Student: The target is a phosphatidylethanolamine-binding protein from Mycobacteriaceae: MIGKVLRRVRADPRRSPLAGSGFEAPATITVTSPAFADGGPIPRRHAGRGVGDDVSPEVQWQGVPPGTAALVLLMDDVDVPLRSPLIHSVAIMAPDAEGLGEGEFRTGAEGVRVVPTMLSKDGYSGPRPIPGHGPHCYRFHLLALKHPVPEAAASVKAVLSGASGHVLARGTLTGTYER

The starting binder is a 72-residue minibinder: DEEEDYYKLFKEYRKKRIAEISKEHGVPEEELSEDVLNIVDIFALIKLESAKEAEATKEPVDKEIAELIKQQ

Modelled complex:
């Protein structure tokens, strides 16, 4: 079972783009979900295609500072057997957004601009960890940006390059999933 | 553009591997389970990051794919 063979192989969180100095910011935003506790298991409903229903969880936040021009919600897996964390899903919202309802992390949801990733062009791609690899931590990062995200920024790299050095505050909700 | 080139290379590796599995096991590509496709995706990412790591994991990956197909 490949998961057991790779069990100790996990990404280095320091290789995340969000670990760079350009993303240092006060961790003053509280990110929560009614679907799971911080550090707790993500329900199967929110696990990815072929594992669960691939429905995004409801996510809520508080503490977005004055002067915020855009919000970025980024989900990653820090335990994938790669060198760097795997970015699952990225969305951009207006600064007055207070959360996303269940299933709203998708193209077509009001006020949600999806940024394509390797795993999904149109929204949420839920946990699909390799069986037997042990628990994976999935992090929902919220970034409050000083500047809007230009419409021309159509990739994760473009969005993060523009955000670097302009993060006013951030917060993280972590869930786990294991097969 | 660099992210898009990496994405294209990932898709090429994925497509090639799916075709190989289909031929080797006699299972049409559209009948491969999401569990098989998940393993293919992870291995494609490993291969893009390290040829050495990909070589080291090839045999366990092939065995896992065979086991998953047997369960289909």
């Amino acid at each position: 079972m490949i998961g057991k063979v790779l069990r100790r192989v996990r990404a280095d969180p320091r290789r995340s783009p969000l670990a760079g100095s350009g993303f240092e910011a006060p961790a003053t935003i509280t990110v929560t979900s009614p679907a799971f506790a911080d550090g707790g298991p993500i329900p199967r409903r929110h696990a990815g295609r072929g594992v669960g229903d691939d429905v995004s969880p409801e996510v809520q936040w508080q503490g977005v500072p004055p002067g915020t021009a855009a919000l970025v919600l980024l989900m990653d897996d820090v335990d994938v057997p790669l060198r760097s964390p795997l970015i699952h899903s990225v969305a951009i919202m207006a600064p007055d957004a207070e959360g996303l309802g269940e299933g709203e992390f998708r193209t077509g949801a009001e006020g949600v601009r999806v940024v394509p990733t390797m795993l999904s062009k149109d929204g949420y791609s839920g946990p699909r960890p390799i069986p037997g690899h042990g628990p994976h931590c999935y992090r929902f990062h919220l970034l409050a940006l000083k500047h809007p995200v230009p419409e021309a920024a159509a990739s994760v790299k473009a969005v993060l390059s523009g955000a670097s050095g302009h993060v006013l505050a951030r917060g993280t909700l972590t869930g786990t999933y294991e097969r | 553009d660099e992210e898009e080139d990496y994405y294209k290379l990932f898709k090429e590796y994925r497509k090639k591997r799916i075709a190989e599995i289909s031929k080797e096991h006699g299972v049409p590509e559209e009948e491969l389970s999401e569990d098989v496709l998940n393993i293919v995706d992870i291995f494609a990412l490993i291969k893009l990051e390290s040829a050495k790591e990909a070589e080291a994991t090839k045999e366990p990956v092939d065995k896992e794919i065979a086991e998953l197909i047997k369960q289909q």

Where do they meet?

Tutor: Mostly on target loops. The binder's second helix lies against hydrophobic Leu82, Leu86 and Ile130, with acidic side chains reaching Arg49, Arg128 and Arg179. Its first helix covers target Met118, its opening loop meets Lys157, and its third helix rests on Ile2, Val5 and Leu6. All structures and binding outcomes here are computed predictions, with no assay behind them.

Student: The starting binder is our first incumbent, the best design so far. How does predicted affinity respond to glutamate in place of Tyr7, glutamine in place of Glu34 and phenylalanine in place of Leu45?

Tutor: Predicted affinity falls. Tyr7 covers target Met118 and Lys121, Glu34 pairs with Arg49 and Arg128, and Leu45 nestles against Leu82, Leu86 and Met118. The variant has no reliable placement, so no single change can be blamed.

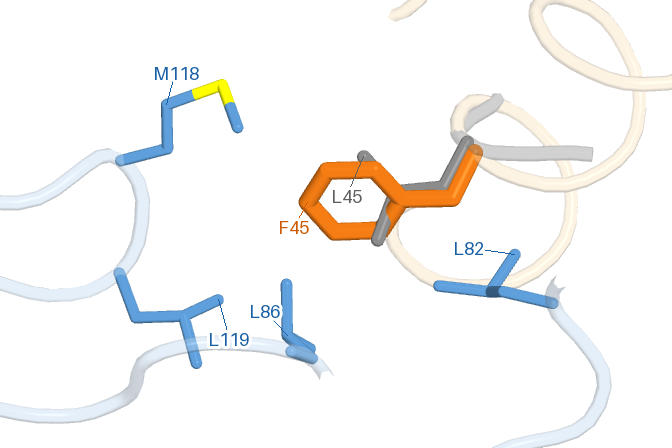
Phenylalanine in place of Leu45 near target Leu82, Leu86 and Met118, with the old side chain gray, the new orange and target residues blue. Here and below, any dashes link polar atoms that lie close in one sampled model; the description keeps to bonds found in a majority of the models.

Student: What's the verdict on lysine in place of Glu64?

Tutor: Unfavourable, with weaker predicted binding. Glu64 rests against target Ile2, and with lysine the binding position becomes uncertain. Positive charge may sit poorly beside the target's amino terminus.

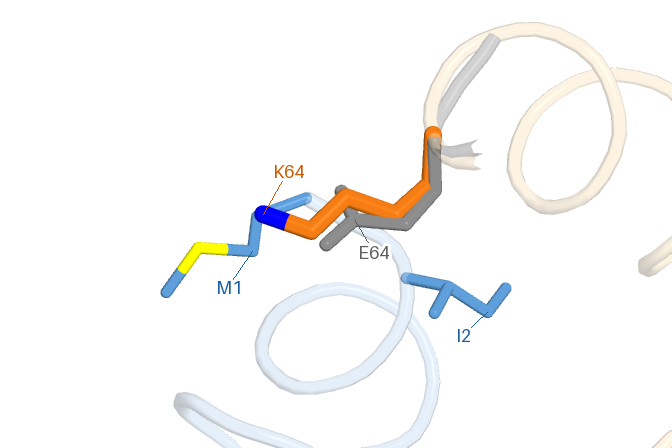
Lysine in place of Glu64, overlaid on the earlier pose, near target Met1 and Ile2.

Student: Do valine in place of Tyr7, isoleucine in place of Leu45 and tyrosine in place of Val61 give the target a stronger partner?

Tutor: No, a weaker one is predicted. The trial alters side chains touching target Met118, Leu82 and Ile2 at once, and leaves no dependable pose to interpret.

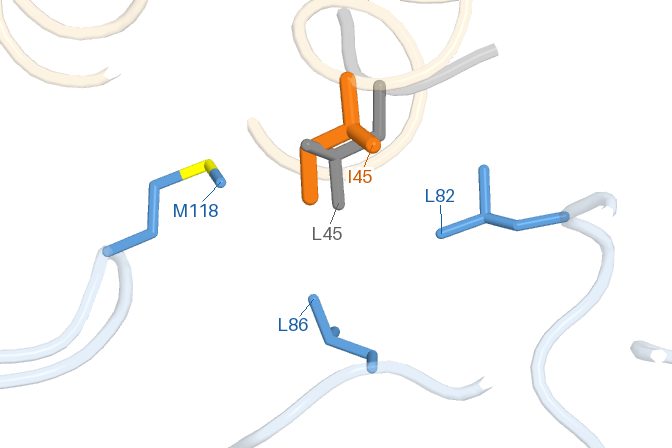
Isoleucine in place of Leu45, near target Leu82, Leu86 and Met118.

Student: How does affinity respond to valine in place of Ile42?

Tutor: Predicted affinity drops. Ile42 leans on target Ile130. Valine, one carbon shorter, may not reach, although the variant's placement is too uncertain to tell.

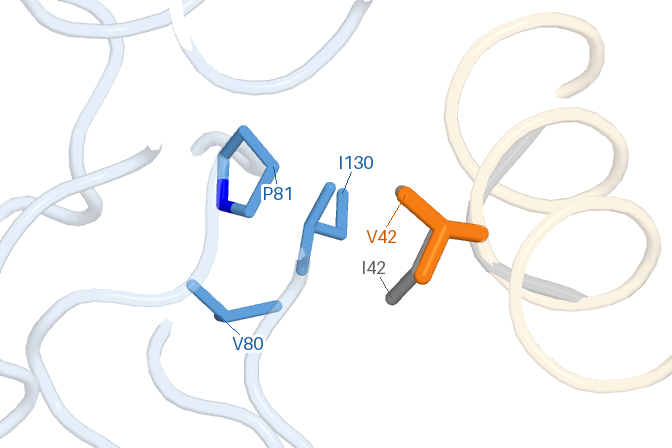
Valine in place of Ile42, near target Val80, Pro81 and Ile130.

Student: Your verdict on tryptophan in place of Glu49, leucine in place of Val61 and phenylalanine in place of Glu64?

Tutor: Unfavourable: modelled binding weakens. Glu49 hydrogen-bonds to the backbone of target Arg83, while Val61 and Glu64 touch Ile2. The bulkier set finds no settled position, and tryptophan cannot accept hydrogen bonds as glutamate does.

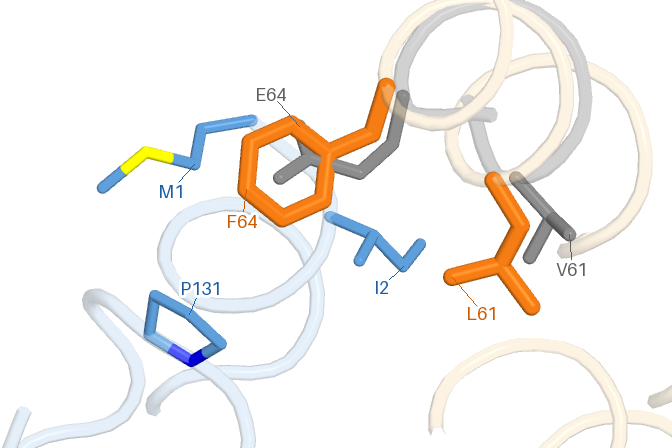
Phenylalanine in place of Glu64 and leucine in place of Val61, overlaid on the earlier pose, near target Met1, Ile2 and Pro131.

Student: Does arginine in place of Tyr6 make a stronger partner?

Tutor: Yes, a far stronger one in the prediction, and it becomes the incumbent. Tyr6 lies against target Met118, which arginine only grazes, while binder Glu49 gains a hydrogen bond to the backbone of target Ser84. Perhaps losing the ring lets the binder settle differently; the local contacts don't explain the gain.

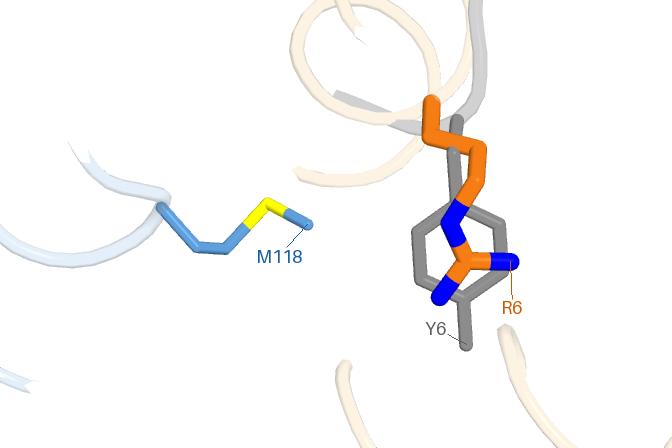
Arginine in place of Tyr6, near target Met118.

Student: What happens with aspartate in place of Glu3, arginine in place of Ile46 and alanine in place of Glu49?

Tutor: Predicted affinity falls sharply. Asp3 keeps target Lys157 but loses the hydrogen bond to Ser155. Ala49 gives up the bonds to the backbone of target Arg83 and Ser84. Arg46 keeps target Leu82 and adds Leu6 and Pro81, and binder Glu53 pairs with Arg83, but these gains apparently don't compensate.

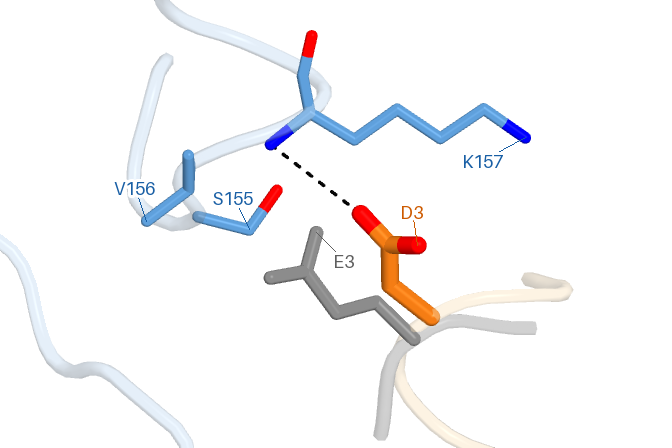
Aspartate in place of Glu3, near target Ser155, Val156 and Lys157.

Student: And the verdict on valine in place of Ile42, now with Arg6 present?

Tutor: Very unfavourable, with much weaker predicted binding. Ile42 touches target Ile130, and shortening it again leaves the pose unresolved. Two losses from this change alone suggest that reach matters here.

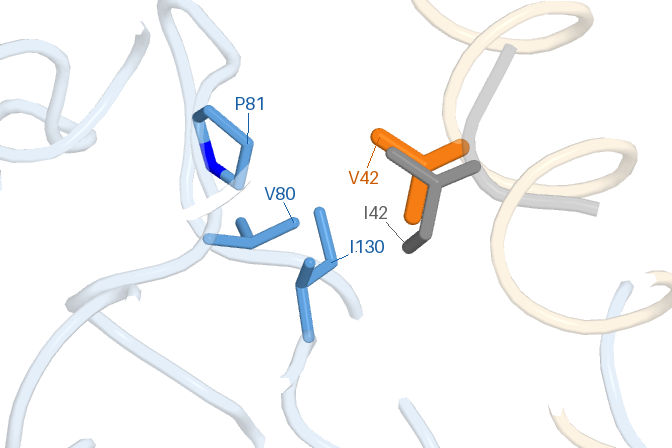
Valine in place of Ile42, near target Val80, Pro81 and Ile130.

Student: Is the partner stronger with leucine in place of Glu3, valine in place of Ile46, methionine in place of Glu49 and aspartate in place of Glu64?

Tutor: No, it is predicted to be far weaker, with no trustworthy placement. Leucine and methionine cannot reproduce the glutamates' hydrogen bonds to target Ser155, Lys157, Arg83 and Ser84, and valine offers Leu82 less surface. Their separate effects are unknown.

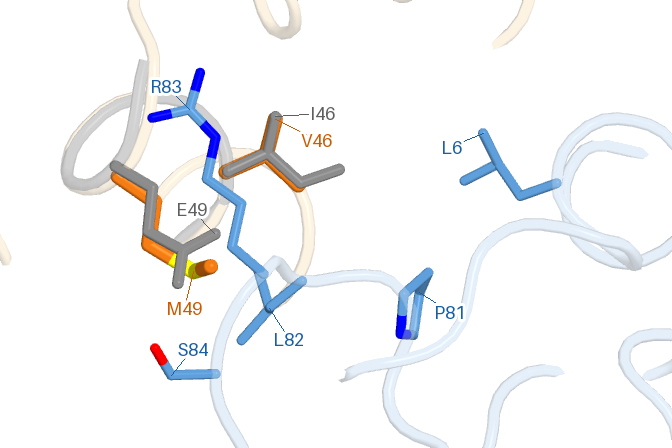
Methionine in place of Glu49 and valine in place of Ile46, overlaid on the earlier pose, near target Leu82, Arg83 and Ser84.

Student: Describe the effect of phenylalanine in place of Glu3, asparagine in place of Asp35, and lysine in place of both Leu45 and Glu49.

Tutor: Computed affinity drops steeply, and the pose is uncertain. Asp35 forms a salt bridge with target Arg179, and Leu45 sits against Leu82 and Leu86. Removing acids and adding lysines probably suits this arginine-rich, partly oily surface poorly.

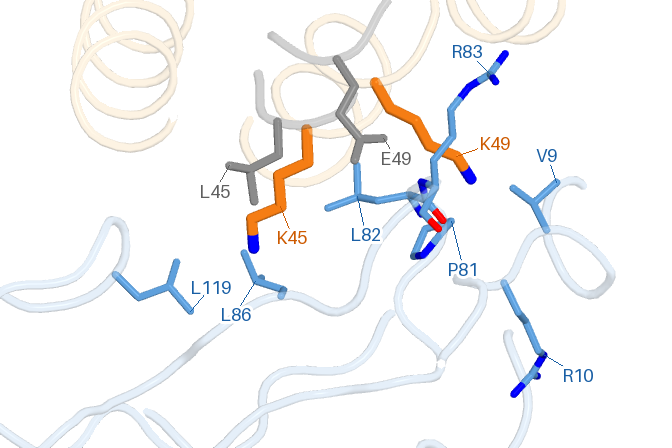
Lysine in place of Glu49 and Leu45, near target Leu82, Arg83 and Leu86.

Student: What's the verdict on glutamine in place of Glu3, arginine in place of Glu34 and glutamate in place of Asp41?

Tutor: Strongly unfavourable for predicted binding. Arg34 puts positive charge beside target Arg49 and Arg128, where salt bridges stood, so repulsion is a likely contributor. Glu41 keeps its bridge to Arg128, but binder Asn38 loses that residue, and Gln3 only brushes target Ser155 through Lys157.

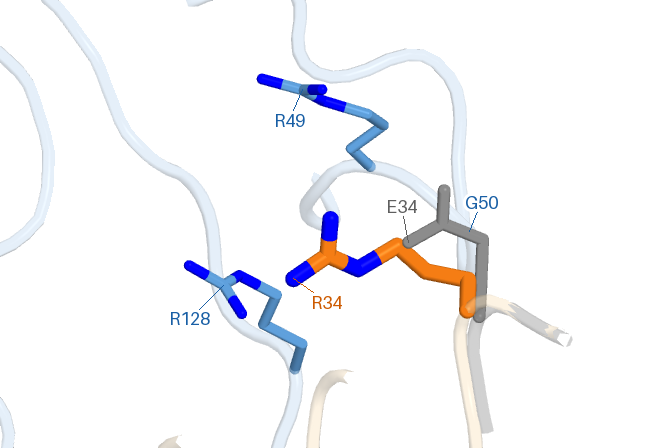
Arginine in place of Glu34, near target Arg49, Gly50 and Arg128.

Student: Do methionine in place of Tyr7, valine in place of both Ile21 and Pro60, and aspartate in place of Glu64 make a stronger partner?

Tutor: Yes, a stronger one is predicted, and all four enter the incumbent. Met7 keeps target Met118 and trades Lys121 for Thr117. Asp64 hydrogen-bonds to the backbone of target Met1 as well as Ile2. Val60 retains proline's contacts, and position 21 stays off the interface. Binder Asn38 also reaches target Arg179, and Ile42 adds Pro81 and Leu82. The credit belongs to the group.

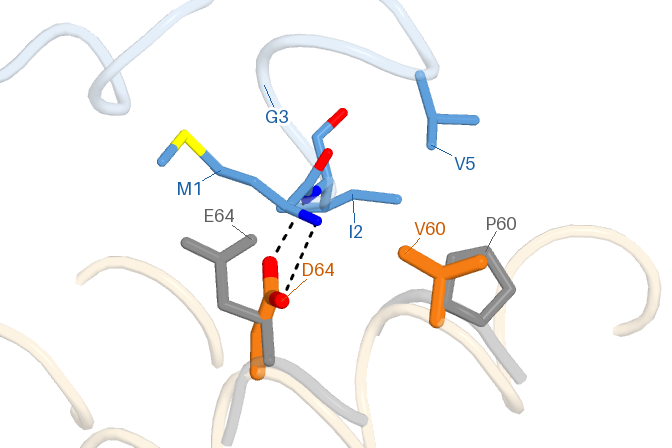
Aspartate in place of Glu64 and valine in place of Pro60, near target Met1, Ile2 and Val5.

Student: How does affinity respond to isoleucine in place of Lys11, tyrosine in place of Glu34 and threonine in place of Asn38?

Tutor: Predicted affinity declines. Position 11 makes no lasting contact either way. Tyr34 still lies against target Arg49 and Gly50, but uncharged. Thr38 bonds to target Arg128, whereas asparagine links that residue's backbone with Arg179, so the lost link may matter.

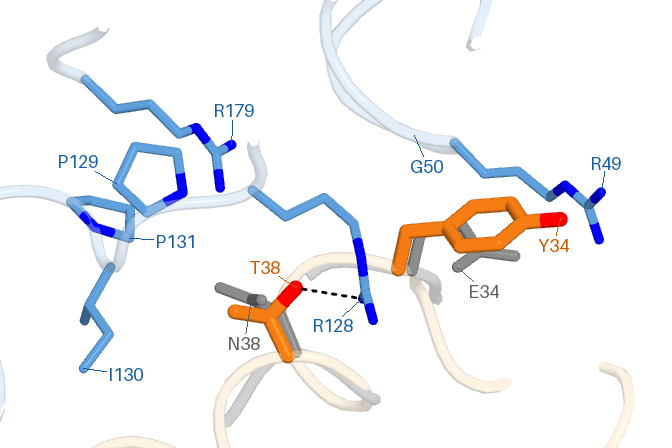
Tyrosine in place of Glu34 and threonine in place of Asn38, near target Arg49, Arg128 and Arg179.

Student: Your verdict on proline in place of Ala51?

Tutor: Unfavourable, with weaker modelled binding. Neither residue has lasting target contact, yet binder Asn38 loses target Arg179 and binder Thr57 loses Ile2. Proline may distort the third helix and shift the interface from a distance.

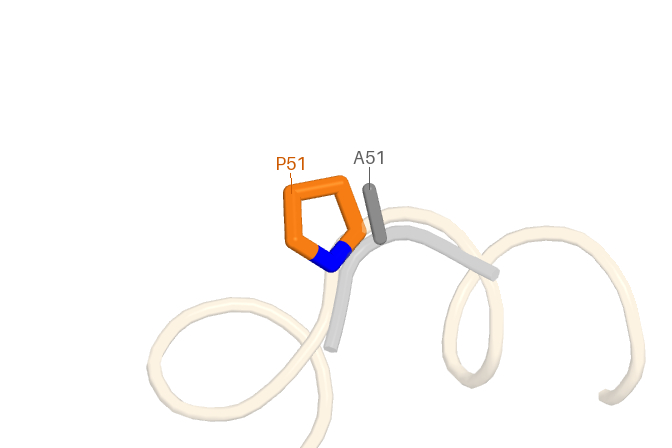
Proline in place of Ala51, with no target residue close enough to draw.

Student: Is the partner stronger with serine in place of Glu3, leucine in place of Ile42 and isoleucine in place of Thr57?

Tutor: Yes, it is predicted to be stronger, and becomes the incumbent. Ser3 touches target Lys157 without glutamate's hydrogen bond. Leu42 keeps target Pro81 and Ile130 but leaves Leu82, and Ile57 offers Ile2 a more hydrophobic neighbour. Binder Glu2 exchanges its Lys157 salt bridge for contact with target Val156 and a bond to Met118's backbone, while binder Asn38 loses Arg179. These mixed exchanges don't single out a cause.

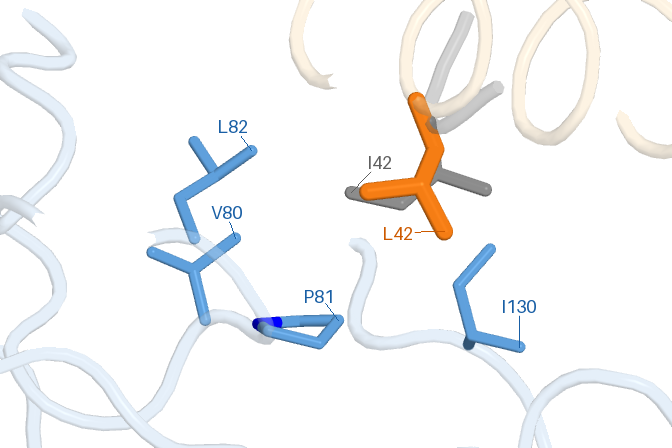
Leucine in place of Ile42, near target Pro81, Leu82 and Ile130.

Student: Which design is best overall?

Tutor: This incumbent, predicted to bind far better than the start: DESEDRMKLFKEYRKKRIAEVSKEHGVPEEELSEDVLNIVDLFALIKLESAKEAEAIKEVVDKDIAELIKQQ

It carries Ser3, Arg6, Met7, Val21, Leu42, Ile57, Val60 and Asp64.

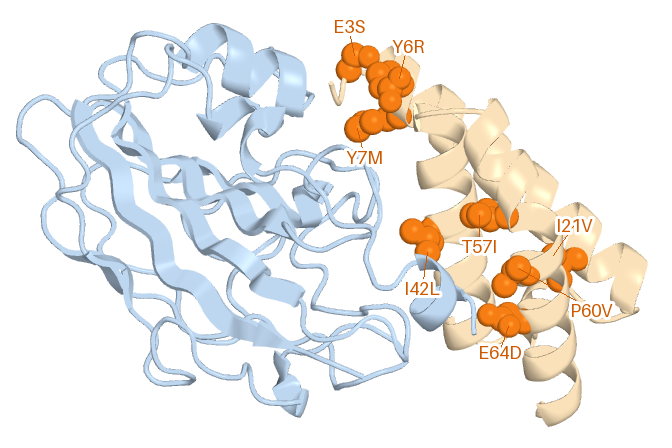
The final complex, with the target pale blue, the binder pale orange and side chains differing from the start as orange spheres.

Student: What does this target want from a binder?

Tutor: The predictions favour a hydrophobic core with acidic edges. Binder Leu42, Leu45 and Ile46 cover target Pro81, Leu82, Leu86 and Ile130. Met7, Phe10 and Leu48 cover Met118, while Ile57, Val60 and Val61 surround Ile2.

Binder Glu34, Asp35, Asp41 and Glu53 pair with the target's arginines, and Asn38, Glu49 and Asp64 hydrogen-bond to its backbone. Position 6 does much better with arginine than tyrosine.

Single changes argue against valine at 42, proline at 51 and lysine at 64. Grouped changes, less conclusively, argue against replacing Glu34, Leu45 or Glu49, especially with positive side chains.